User: What is the target, and where does the binder sit?

Expert: It is a peptidoglycan-binding domain-containing protein from an unclassified Streptomyces, possibly just one domain of it. The binder, a nanobody, sits on a largely helical patch of aromatic, aliphatic and charged residues. No design here has been made or tested; structures and outcomes are all computed.

User: Here are the sequences, numbered sequentially rather than by an antibody scheme.

Target: MTVIPSTSGVSAAGIEAQCSLVRASRDLGHAGMNPGTVDGIFGRNSQNAMREFQRWVNRTFGAGSVAEDGLPGPESWPYLRRFF

Starting nanobody, the first baseline: QVQLQESGGGLVQAGGSLRLSCAASGNIFSKYLIGWYRQAPGKERELVASIFNDGLANYADSVKGRFTISRDNAKNTVYLQMNSLKPEDTAVYYCAALDFALGGGSWREPEAYDYWGQGTQVTVSS

The predicted pose of the binder on its target:
Amino acid sequence: MTVIPSTSGVSAAGIEAQCSLVRASRDLGHAGMNPGTVDGIFGRNSQNAMREFQRWVNRTFGAGSVAEDGLPGPESWPYLRRFF
Amino acid sequence: QVQLQESGGGLVQAGGSLRLSCAASGNIFSKYLIGWYRQAPGKERELVASIFNDGLANYADSVKGRFTISRDNAKNTVYLQMNSLKPEDTAVYYCAALDFALGGGSWREPEAYDYWGQGTQVTVSS
């Protein structure tokens, strides 16, 4: 998946990103990465969880590795897909 | 480019302990997730333990409470302390490194890992 999820409607990219964030929250022991409900709508809770994930990426693999914008784009999807 | 060298395997009686080491070249702690896998005869490689760059560790259910993964940043080395060993722990143990940024499969799958050591045999007698 390389597509940025819709922030207002159900999308396949939204579901994939939310599922991966749930798994990342579990695997990394980081509750702030849990987006809550997996409904495919990448709203505020999903974006906040994604931003926490992006901060973890930058802390772990080096500052500036990904944008901390709360959206899984081409830079962030490779890291997020590790949690599929 | 990363090279990985396992050491510390051997023969031990059930209930005993071993400590495996994985020495790595290069800047392993800034780039790679490090995992220990094991493979018994006739079985597929299975994840034993992993350690992320920030020190977070994960364990297979079958080894929780008995095995501990750790890292020494100064020595660029990852360790697997194996306590209360059982005959079913008998396997070749492999150290593996995954470049998280390259994308691809799940960090839990051996196919996702980019570099592998040659393995060290652990044999637990009853």

What does D99V/G104D do?

Expert: In CDR3, the binder's D99 backbone hydrogen-bonds to target R82, while G104 grazes R81 and R82. The mutant is much less likely to bind, by the model. It has no reliable pose, and neither replacement can be singled out.

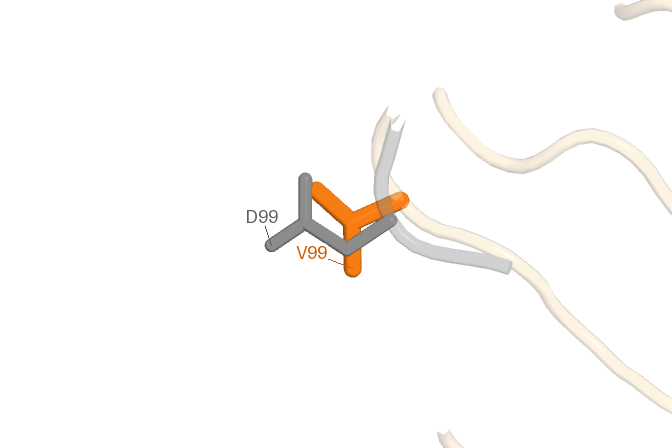
D99V overlaid on the baseline's pose, with the old side chain gray and the new orange; target residues, blue in close-ups, are too distant to appear. The close-ups each come from a single predicted structure, whose polar contacts are dashed; the text counts only contacts that most of the models share.

User: What about L98S/G104D?

Expert: Binder L98 rests against target R82, which G104 also skims. This pair is expected to hurt badly, leaving the pose uncertain. Both mutants so far share G104D, so the loop may need glycine's flexibility, though that replacement never appears alone.

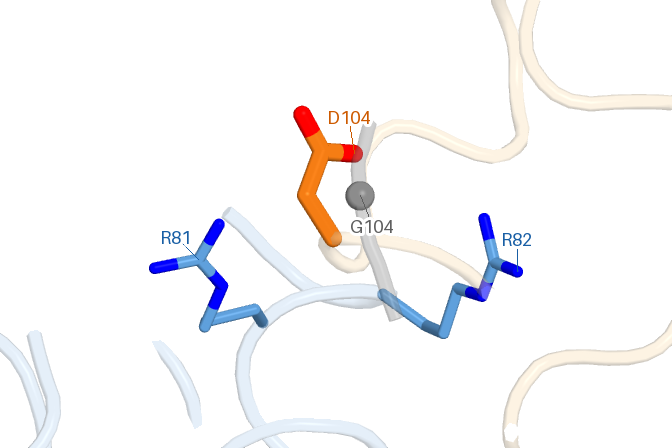
G104D overlaid on the baseline's pose, beside target R81 and R82.

User: And L56V/L98F?

Expert: L56, in CDR2, touches target L28, and L98 touches R82. Predicted binding becomes far less likely, with no dependable placement. Shortening one leucine or enlarging the other could spoil the fit.

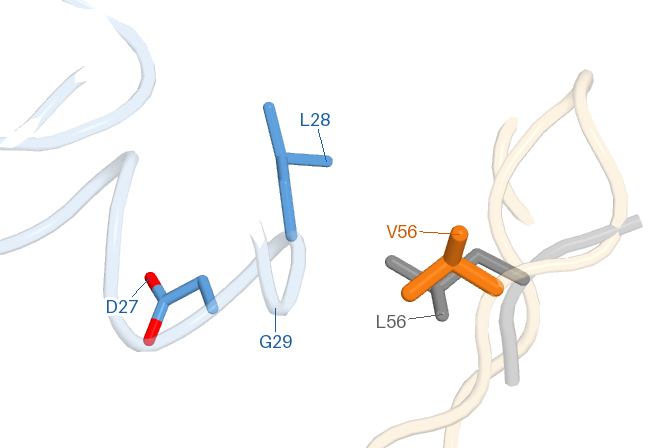
L56V near target D27, L28 and G29.

User: How does D54S/D99F fare?

Expert: Binder D54 hydrogen-bonds to target W56, and D99's backbone to R82. The mutant is more likely to bind, by the model, and becomes the baseline. S54 has no lasting target contact, while F99 keeps the backbone bond. The binder's K31 gains a hydrogen bond to the target's F61 backbone, and F52 takes over from N53 in leaning on T60. Shedding charge near a hydrophobic patch may help, but the credit belongs to the pair.

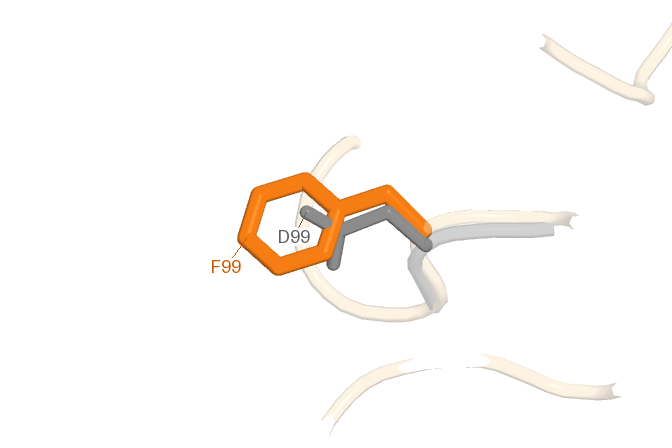
D99F, with no target residue near enough to draw.

User: What happens with F52Y?

Expert: Binder F52, in CDR2, lies against target L28, W56, T60 and F61. The replacement is expected to help, and it joins D54S/D99F in the baseline. Tyrosine keeps the ring and the same neighbors, so the contacts don't explain the gain.

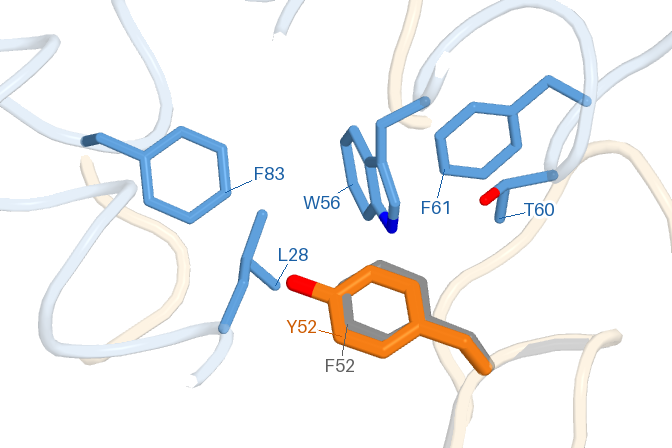
F52Y among target L28, W56, T60, F61 and F83.

User: And Y52F/F100L?

Expert: Y52 covers that same patch. Binder F100 nestles among target W56, F61, Y79, R82 and F83, its backbone bonding to R82. By the model, this mutant is far less likely to bind, and its pose is unresolved. Since F52 held a pose earlier, F100L is the likelier cause: leucine probably cannot fill this aromatic pocket as a ring does.

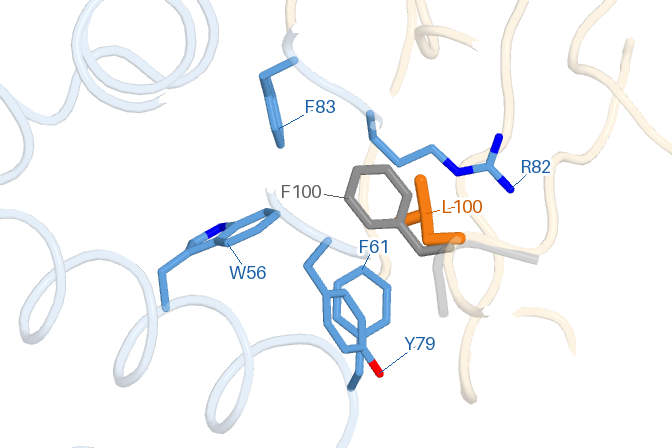
F100L among target W56, F61, Y79, R82 and F83.

User: What does R108I do?

Expert: R108, in CDR3, forms a salt bridge with target D27. A large loss is expected, and no trustworthy pose emerges. Isoleucine cannot pair with a carboxylate, which suggests the bridge matters.

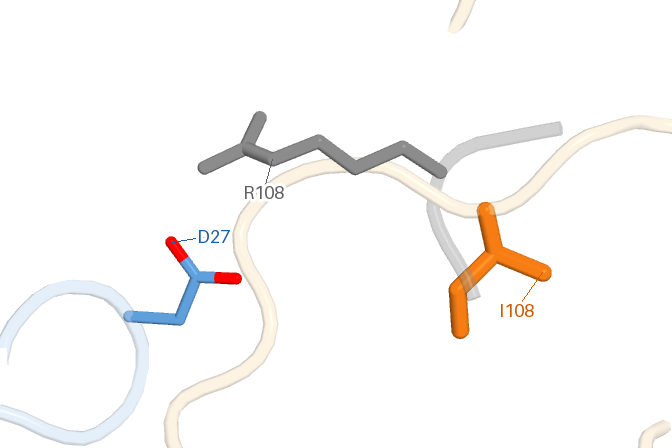
R108I overlaid on the baseline's pose, beside target D27.

User: What about Y52N?

Expert: The binder's tyrosine spans target L28, W56, T60 and F61. Asparagine is expected to hurt greatly, and the nanobody's placement becomes unclear. A small amide probably covers too little of this mostly nonpolar surface.

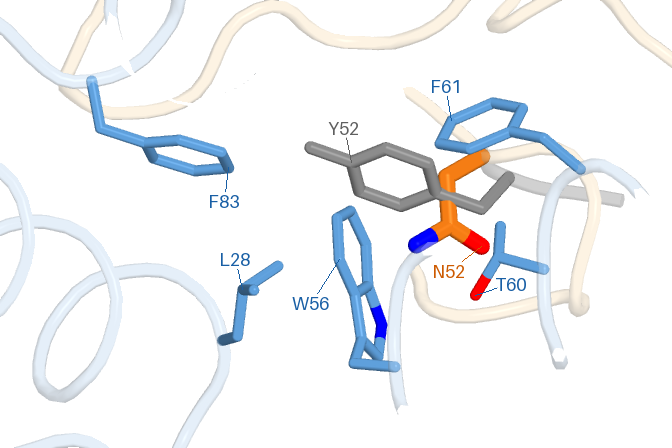
Y52N overlaid on the baseline's pose, near target L28, W56, T60 and F61.

User: How about S30R/A101H?

Expert: S30, in CDR1, brushes target T60 and F61, and A101, in CDR3, sits against Y79. The model makes binding much less likely. R30 reaches F61 and H101 still meets Y79, but binder K31 loses its bond to F61, and G103's backbone switches from target R81 to R82. The added bulk may shift the loops.

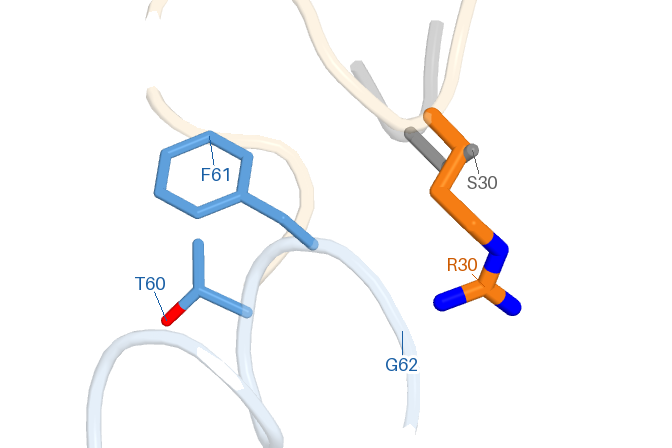
S30R near target T60, F61 and G62.

User: And L98Y/W107V?

Expert: L98 touches target R82. Binder W107 hydrogen-bonds to D27, lies against D27 and F83, and pairs backbones with R82. Together the replacements are expected to hurt severely, with no settled pose. Valine lacks tryptophan's broad ring and side-chain donor, though Y98 could also be responsible.

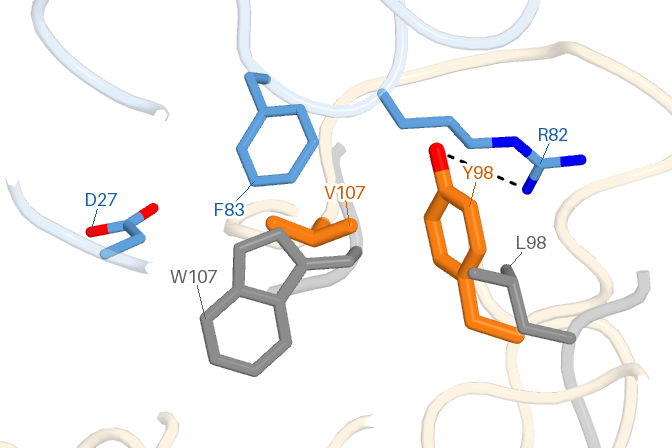
W107V and L98Y near target D27, R82 and F83.

User: What comes of L56R/G103N?

Expert: L56 contacts target L28, and G103's backbone bonds to R81. The mutant is far less likely to bind, by the model. Yet R56 hydrogen-bonds to the D27 and L28 backbones and touches L28 and G29, while N103 bonds to R81. These contacts don't explain the drop; losing glycine may strain CDR3.

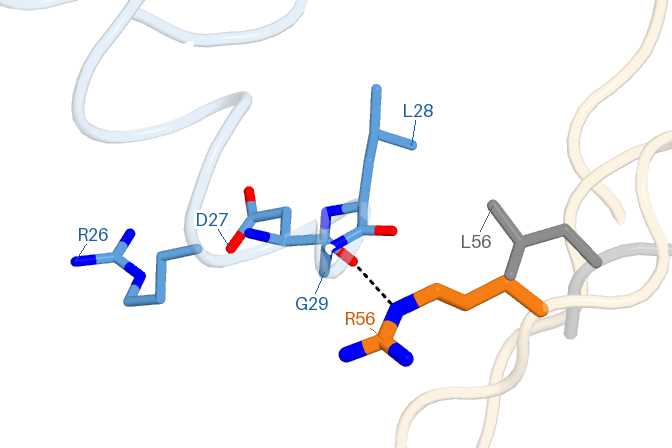
L56R near target R26, D27, L28 and G29.

User: What about A112S?

Expert: Binder A112 only grazes target R82. Binding is about as likely as before, by the model, so the baseline stands. Serine is equally peripheral, which probably explains the indifference.

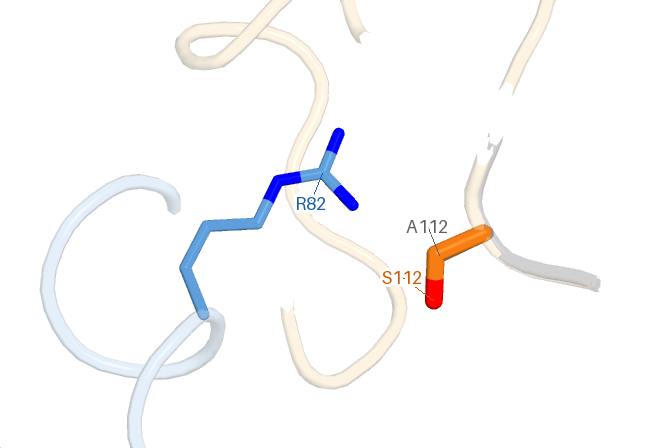
A112S beside target R82.

User: And S106Y?

Expert: S106, in CDR3, lightly touches target R81, R82 and F84. This replacement is expected to hurt a great deal. Tyrosine merely skims R23 and R82, while binder Y52 and L56 lose L28 and F100 loses its backbone bond to R82. The large ring seems to nudge the nanobody out of position.

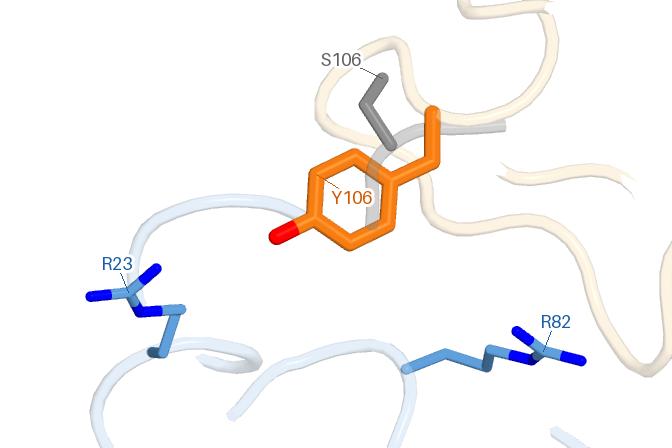
S106Y near target R23 and R82, with the old binder overlaid on the new pose.

User: What does G103H do?

Expert: G103 bonds through its backbone to target R81. With histidine, predicted binding is much less likely. That bond disappears, H103 just brushes R82, and binder L102 gains a backbone bond to R82. As with asparagine, a side chain here may distort a turn suited to glycine.

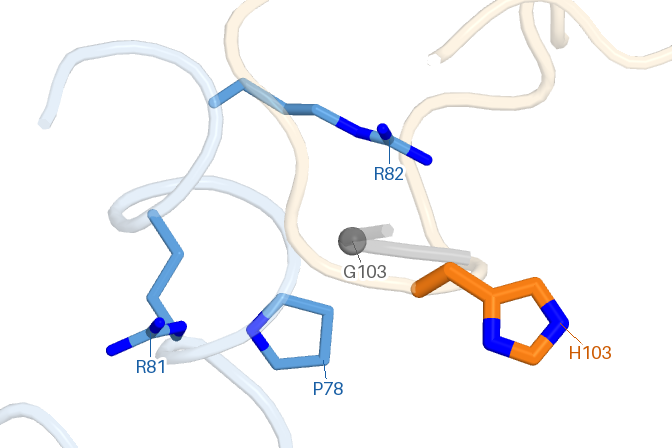
G103H near target P78, R81 and R82.

User: How does Y52D fare?

Expert: Y52 lies across target L28, W56, T60 and F61. Aspartate is expected to hurt heavily, and the pose is indeterminate. As with asparagine the ring is gone, and burying a charge probably adds to the cost.

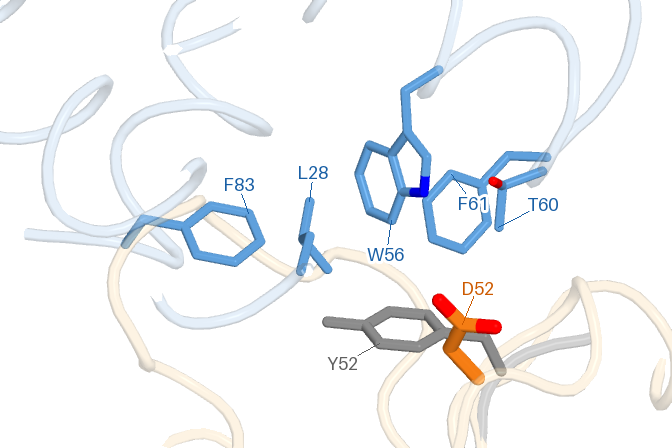
Y52D overlaid on the baseline's pose, near target L28, W56, T60 and F61.

User: And L56V/F99W?

Expert: L56 meets target L28, and F99's backbone bonds to R82. This mutant is less likely to bind, by the model. V56 hardly reaches L28, W99 keeps the backbone bond, and binder N53 gains a bond to the T60 backbone. Valine's shorter reach may be the cost, though W99 could contribute.

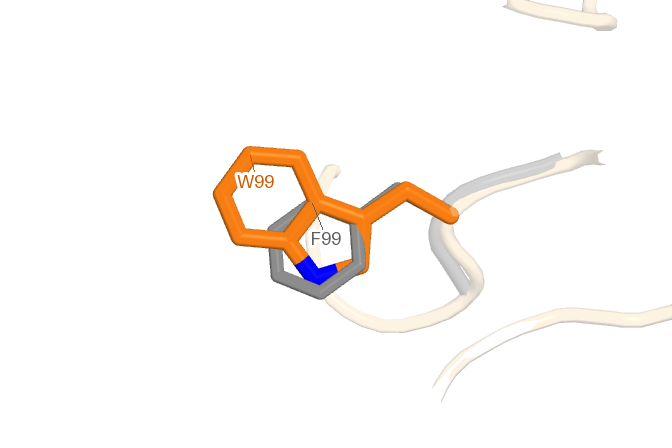
F99W, with no target residue near enough to draw.

User: Which design is best overall?

Expert: The baseline carrying F52Y/D54S/D99F. By the model, it is far more likely to bind than the start, with a confidently predicted interface.

Its sequence: QVQLQESGGGLVQAGGSLRLSCAASGNIFSKYLIGWYRQAPGKERELVASIYNSGLANYADSVKGRFTISRDNAKNTVYLQMNSLKPEDTAVYYCAALFFALGGGSWREPEAYDYWGQGTQVTVSS

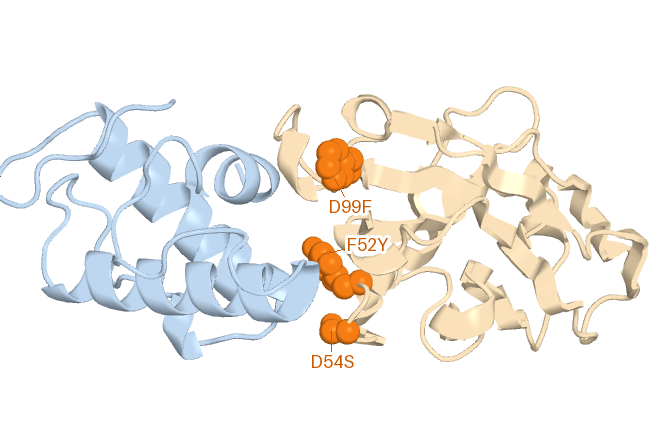
The final complex, with the target pale blue, the binder pale orange and the replaced side chains as orange spheres.

User: What does this target want from a binder?

Expert: The predictions favor aromatic rings on its hydrophobic surface: tyrosine at binder 52 over target L28, W56, T60 and F61, phenylalanine at 100 in the pocket beside Y79, and tryptophan at 107 against D27 and F83. They favor arginine at 108 to pair with target D27, and a CDR3 backbone that hydrogen-bonds to R81 and R82, with glycine at 103 and perhaps 104.

Leucines at binder 56 and 98, serine at 54 and phenylalanine at 99 belong to the favored design too, although, like W107, they are only varied in pairs. The predictions argue against small polar residues at 52, bulk at 103 or 106, and giving up the salt bridge at 108.